An arginine, long and positively charged, shares one face of the target with lysine and a run of greasy helical side chains. The target is a JAB domain-containing protein from Peribacillus frigoritolerans, and the binder is a 63-residue minibinder that meets it with two helices.

Target sequence: MFAEKLKTLYPVKRQLSEERIVREKVKGSLYHIPQVVVSPQMGFETIMGIMNLEKEAQEVFGVMAINSKNKVIGFDIISIGSLDATIAHPREVFKKLILRNAATCICFHNHTSGDPFPSKEDIEVTKRLVEVGHIIGIPLRDHLITGDNGKFTSMSEKGFI

Starting binder: MSRERREFEAAAEQRLDTLLDQLDDPNLSPEERRAREEFLADSVRSIWRRRQAILARDAARAQ

Modelled complex:
Amino acid sequence: MFAEKLKTLYPVKRQLSEERIVREKVKGSLYHIPQVVVSPQMGFETIMGIMNLEKEAQEVFGVMAINSKNKVIGFDIISIGSLDATIAHPREVFKKLILRNAATCICFHNHTSGDPFPSKEDIEVTKRLVEVGHIIGIPLRDHLITGDNGKFTSMSEKGFI
Amino acid sequence: MSRERREFEAAAEQRLDTLLDQLDDPNLSPEERRAREEFLADSVRSIWRRRQAILARDAARAQ
Repeated sequence: MFAEKLKTLYPVKRQLSEERIVREKVKGSLYHIPQVVVSPQMGFETIMGIMNLEKEAQEVFGVMAINSKNKVIGFDIISIGSLDATIAHPREVFKKLILRNAATCICFHNHTSGDPFPSKEDIEVTKRLVEVGHIIGIPLRDHLITGDNGKFTSMSEKGFI
Repeated sequence: MSRERREFEAAAEQRLDTLLDQLDDPNLSPEERRAREEFLADSVRSIWRRRQAILARDAARAQ
């Protein structure tokens, strides 16, 4: 499965060009990764095409770097396990985005419960990332929380961004 | 990736760690916070400018 192979080789994949991230396919698991991400649904499909978050046993928090042409140019896993650390680590998110010269970004994580309804902590981390993004000049476009059965929450659509 | 780029990005990462962490000080006055925010934004722009110059030199050497 493409997502499982990507997860196993994640540190190596961080060095892949944006063309490779968007165009990489693995036999047997072909998500159609959009060339351009301009909606929450496209963002969700891109994340799931790179890494199937429904199969993760732990919470995975990550970020996609997006250029001025709305193309994904980076996919970085920030933490695995406790989401509580993500409130304390906006530096980890923006450090990677700055070095990728991102124009905007979309962050994401999964709820292992399968219910993508945002927690209080999810709302607080979203607000903090919006604030830091504004300061730095790399706006957070959305925060996508994935559940089961292809369901997700867009924090932008919920009004938290 | 050239040695120059690797060393620059490592130093930039360490500098960004410090600057972003300093915004979390709960004792900053509003004026001090604004000054640190402006310094951070300026530092990011400087990092981008310098990184672009390194990338341009790397590309020129590869030709």

Every structure here is a prediction, and every binding outcome is inferred from those predictions without any measurement. Mutations are always in the binder. Each mutant is built on and compared with the template, the best design so far.

## Mutant 1: E9D

Problem: E9, on the binder's first helix, rests against target L99. Will the target be bound less tightly after E9D?

Solution: No, about equally tightly in the prediction, so the template stays. D9 still reaches L99, which suggests this contact tolerates a shorter acid.

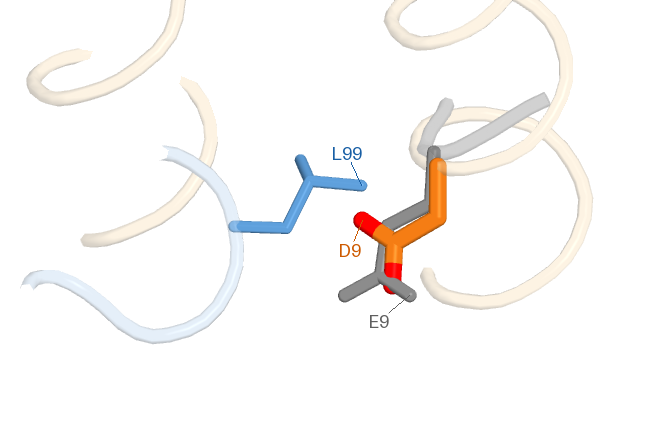
E9D beside target L99, with the old side chain gray, the new one orange and the target's residues blue. Here and below, any dashes link polar atoms that lie close in one sampled model; a bond that most other predictions lack is treated as absent in the text.

## Mutant 2: E37F

Problem: E37, on the second helix, touches target I135 and lies near the like-charged E131. Does E37F leave the binder gripping the target better or worse than the template does?

Solution: Far worse, by prediction, and the mutant cannot be placed reliably on the target. Removing a repulsion sounds helpful, but a rigid ring may be too bulky here.

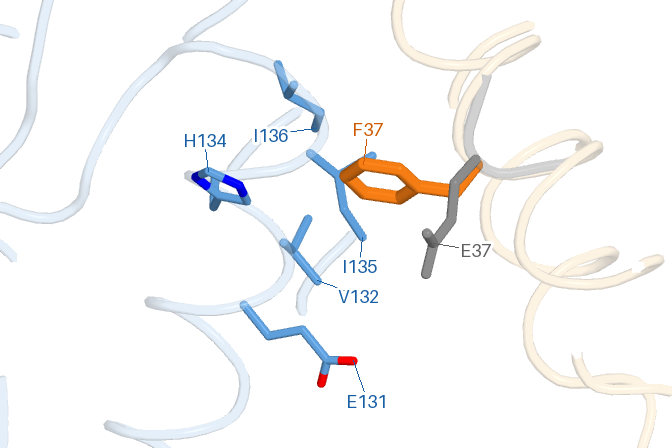
E37F laid onto the template's pose, near target E131, H134 and I135.

## Mutant 3: D17A

Problem: D17, on the first helix, forms a salt bridge with target K95, though the acidic E92 is close. How would binding shift with D17A?

Solution: It would likely weaken. A17 only grazes R91 and K95. Binder E13 picks up target K96 and L99, and binder D21 settles against R91, but these gains apparently do not repay the lost bridge.

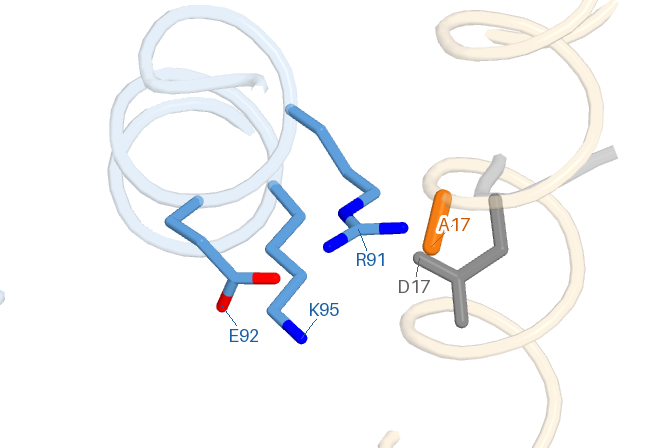
D17A with target R91, E92 and K95.

## Mutant 4: D24K, E38R, D42A

Problem: D24, on the first helix, pairs with target R128, while E38 and D42 on the second make no lasting contact. Will the target be bound less tightly after D24K, E38R and D42A?

Solution: Yes, less tightly in the model, with no dependable pose. A lysine facing target arginines could be repelled, but the three mutations cannot be judged separately.

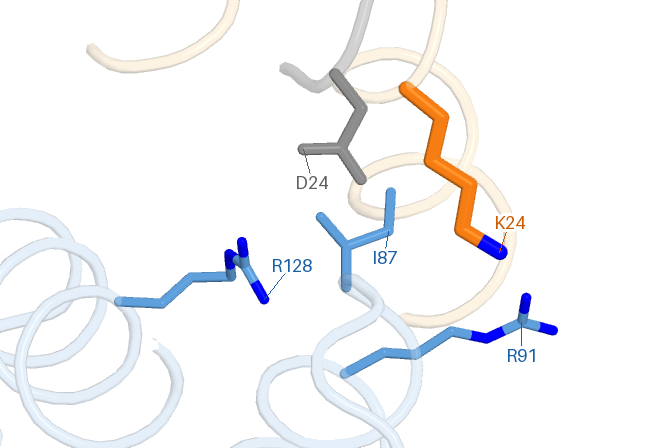
D24K with target I87, R91 and R128.

## Mutant 5: L20F

Problem: L20, on the first helix, leans on target R91. Is binding better or worse with L20F?

Solution: Far better, as computed, and this mutant becomes the template. F20 keeps R91 and also reaches target I98 and V132. The larger ring probably fills hydrophobic space that leucine leaves open.

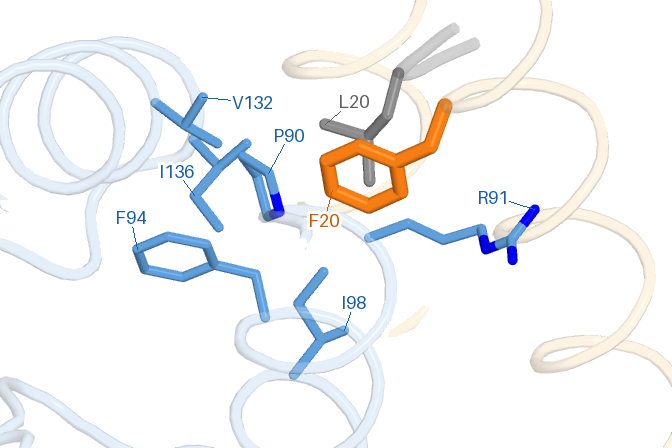
L20F among target R91, F94, I98 and V132.

## Mutant 6: L16D

Problem: L16, a helical turn from F20, lies against target K95 and I98. How would binding respond to L16D?

Solution: It would likely weaken sharply, and no trustworthy pose emerges. Aspartate might seem a partner for K95, but it probably puts a charge where I98 needs a greasy neighbour.

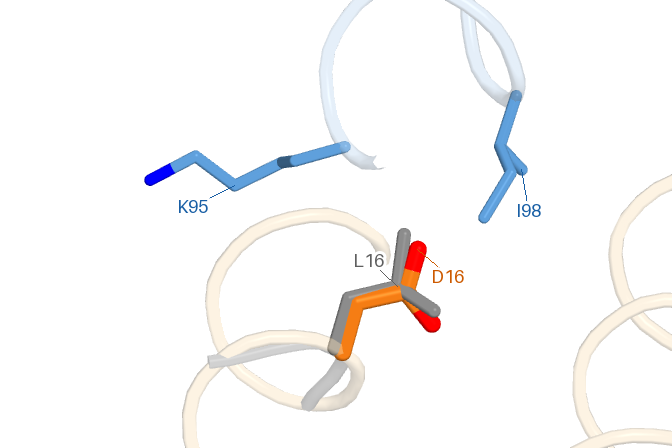
L16D laid onto the template's pose, beside target K95 and I98.

## Mutant 7: F20Y

Problem: Binder F20 sits against target R91, I98 and V132. Will the target be bound less tightly after F20Y?

Solution: Yes, much less tightly by prediction, and the binder's position becomes uncertain. Tyrosine adds only a hydroxyl, which may lack both room and a hydrogen-bond partner among these hydrophobic residues.

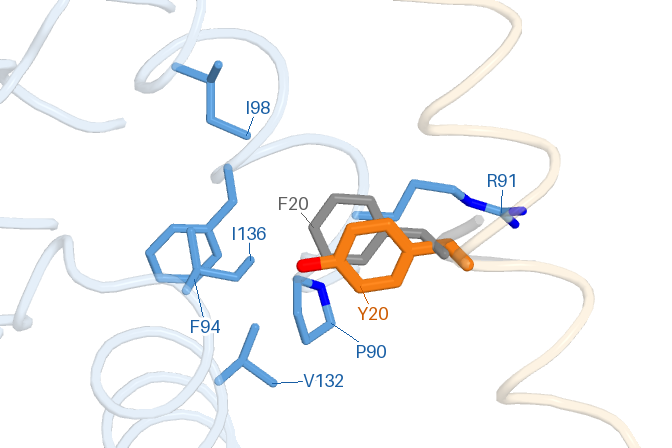
F20Y among target R91, F94, I98 and V132.

## Mutant 8: R51Y

Problem: R51, on the second helix, hydrogen-bonds to the backbone of target L99. With R51Y, does the binder hold the target better or worse than the template does?

Solution: Far worse in the model, which finds no convincing pose. Arginine's flexible reach and hydrogen-bond donors suit a backbone carbonyl, and a stiff tyrosine probably cannot reproduce that bond.

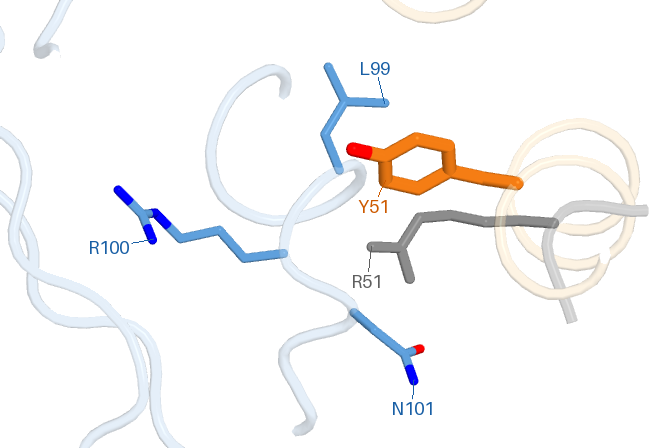
R51Y near target L99, R100 and N101.

## Mutant 9: E9D, E13K, I47N

Problem: On the first helix, E9 touches target L99 and E13 bridges to K95. On the second, I47 brushes target I98. How would binding shift with E9D, E13K and I47N?

Solution: It would likely fall steeply, with no reliable placement. E9D alone was neutral earlier, so suspicion falls on placing a lysine opposite K95, putting a polar group near I98, or both.

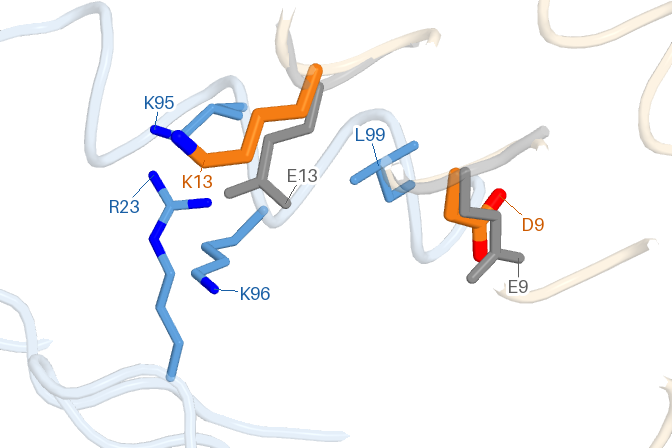
E13K and E9D laid onto the template's pose, near target K95, K96 and L99.

## Mutant 10: E13D, L40F, A41G

Problem: Binder E13 pairs with target K95. On the second helix, L40 rests on target I136 and A41 skims I135. Will the target be bound less tightly after E13D, L40F and A41G?

Solution: Yes, less tightly, the prediction says. D13 keeps the bridge, F40 keeps I136, and G41 skims I135 and I136, but the binder shifts. Its D24 gains a bridge to R91, while its E9, D17 and F20 lose packing against L99, R91 and I98 respectively. That displacement may explain the loss, though no single mutation can be blamed.

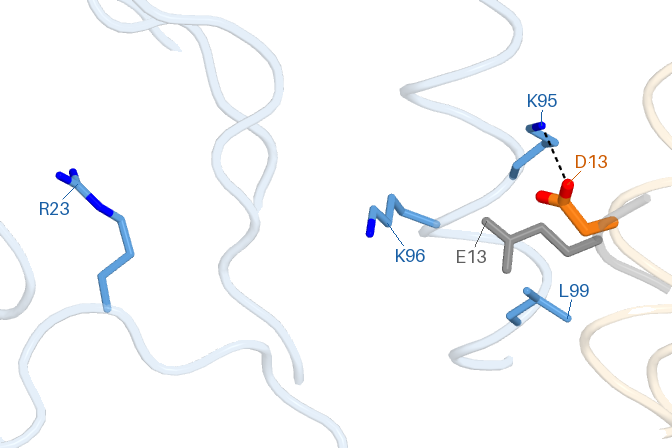
E13D with target K95, K96 and L99.

## Mutant 11: E9P, R51Y, Q52E

Problem: Binder E9 touches target L99, R51 bonds to that residue's backbone, and Q52 grazes target N101. Is binding better or worse with E9P, R51Y and Q52E?

Solution: Worse, as modelled. The binder moves, with P9 meeting target V22, Y51 bonding to the backbone of target I21 and V22, and E52 holding nothing steadily. Despite other new contacts, binder F20 loses I98 and V132, which is probably a poor trade.

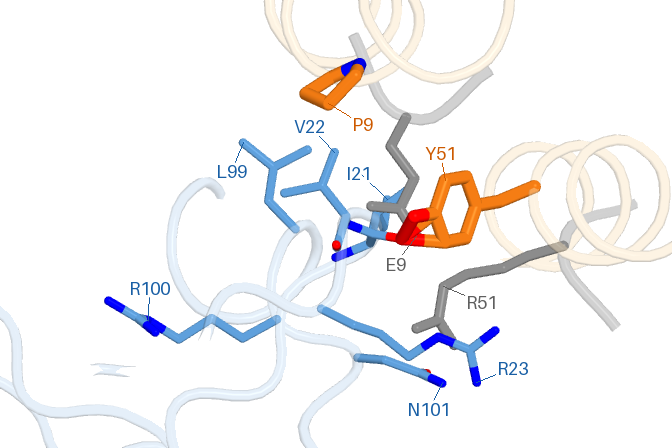
R51Y and E9P with target I21, V22, L99 and N101.

## Mutant 12: D21R, D24E, Q52R

Problem: Binder D21 bridges to target R91, D24 has no steady partner in this template, and Q52 grazes target N101. How would binding shift with D21R, D24E and Q52R?

Solution: It would probably strengthen, and this becomes the template. E24 takes over the bridge to R91, R21 lies against R91 despite their like charges, and R52 makes no lasting contact. Binder F20 gains K95, while E9 and D17 lose some packing. Glutamate's extra reach may help, but the credit belongs to the three together.

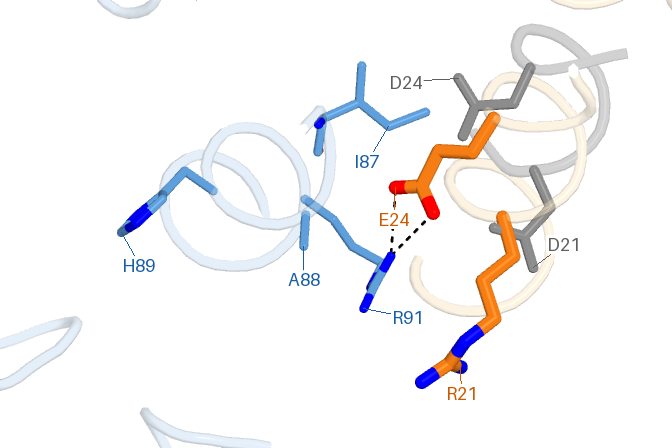
D24E and D21R near target I87, H89 and R91.

## Mutant 13: D17P, E37S, R51L

Problem: Binder D17 now bridges to both target R91 and K95, E37 touches I135, and R51 bonds to the L99 backbone. Will the target be bound less tightly after D17P, E37S and R51L?

Solution: Yes, far less tightly in the prediction. P17 merely touches K95, S37 keeps I135, and L51 meets target I21. Both bridges and the backbone bond vanish, as do binder F20's contact with K95 and binder W48's bond to N101. These losses probably add up, and proline may also distort the helix.

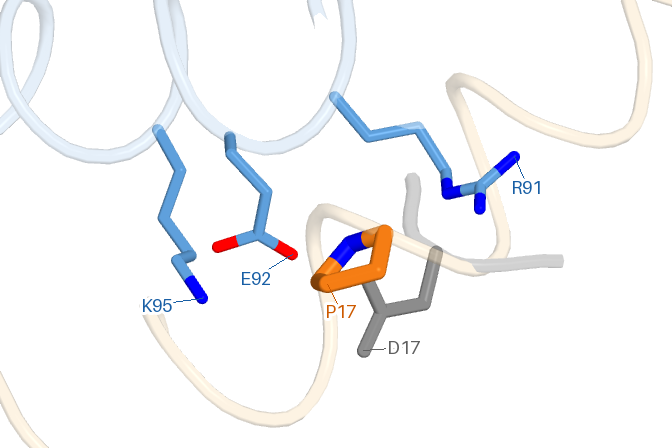
D17P with target R91, E92 and K95.

## Mutant 14: R21E, E24D, D58E

Problem: Binder R21 lies against target R91, E24 bridges to it, and D58 on the second helix has no steady partner. After R21E, E24D and D58E, is the target held better or worse?

Solution: Worse, by computation. E21 and D24 hardly reach R91, and E58 stays free. Binder D17 also loses its R91 bridge, and F20 loses K95 and I98. Placement of the acids seems to matter more than added negative charge.

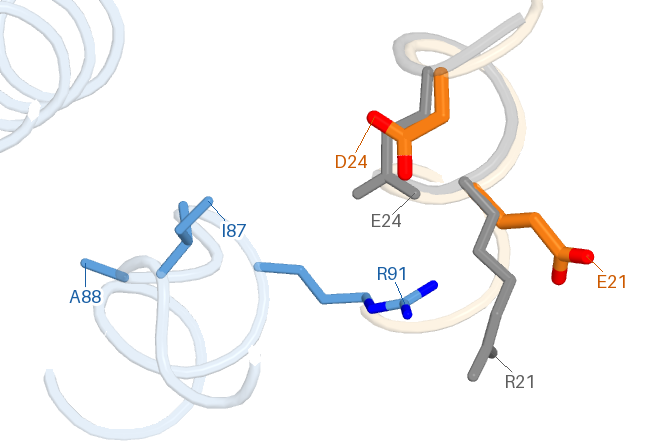
E24D and R21E near target I87, A88 and R91.

## Mutant 15: W48M

Problem: W48, on the second helix, hydrogen-bonds to target N101 and the I98 backbone, and rests on N101 and I138. How would binding shift with W48M?

Solution: It would probably strengthen, making this the template. M48 gives up the bond to I98 but nestles against I98, N101 and I138, and its own backbone bonds to N101. Binder R51 gains packing with L99 and a bond to N101. Flexible methionine may fit this spot more closely than the broad tryptophan ring.

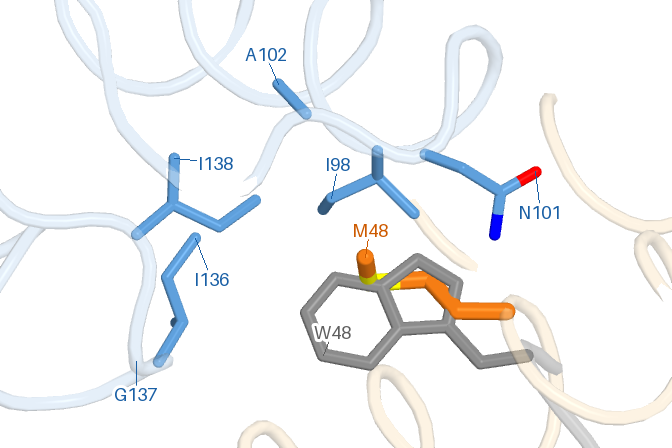
W48M among target I98, N101, I136 and I138.

## Mutant 16: E13L, D17L, F20V

Problem: Binder E13 touches target K95 and L99, D17 bridges to R91 and K95, and F20 contacts R91, F94, K95 and I98. Will the target be bound less tightly after E13L, D17L and F20V?

Solution: Yes, much less tightly in the model, and no credible pose remains. Removing two acids and shrinking the ring plausibly costs both charge pairing and hydrophobic fit, in unknown shares.

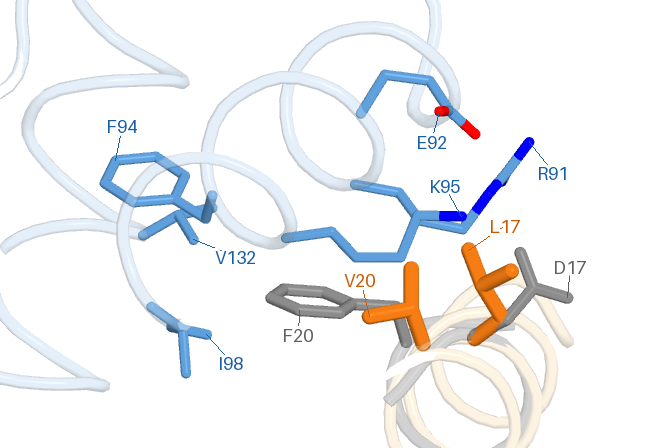
F20V and D17L laid onto the template's pose, near target R91, F94, K95 and I98.

## What the target wants

The best design is mutant 15, which carries L20F, D21R, D24E, W48M and Q52R. Its modelled interface is confident, and it is predicted to bind far better than the starting binder.

Final binder: MSRERREFEAAAEQRLDTLFRQLEDPNLSPEERRAREEFLADSVRSIMRRRRAILARDAARAQ

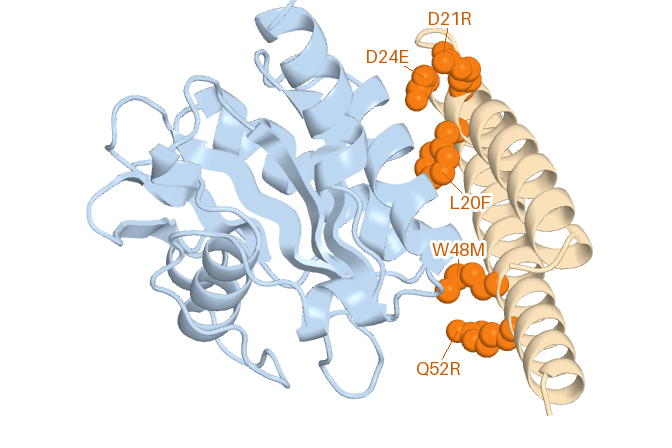
The final complex, with the target pale blue, the binder pale orange and the side chains that differ from the start as orange spheres.

The predictions favor a hydrophobic centre around target I98. Binder position 20 does best with phenylalanine, position 16 with leucine over aspartate, and position 48 with methionine over tryptophan. Binder L40 and V44 extend this surface over target I136.

Around that centre, they favor aspartate at binder position 17 for target R91 and K95, and arginine at 51 for the L99 backbone and N101. Glutamate at 24 pairs with R91 alongside arginine at 21, although these were only tested in combination. Position 9 accepts either acid.

They argue against a hydroxyl on the ring at 20, a charge at 16, alanine at 17, phenylalanine at 37 and tyrosine at 51. Lysine at 13 or 24, facing the target's positive residues, also looks unfavorable, on the weaker evidence of combined mutations.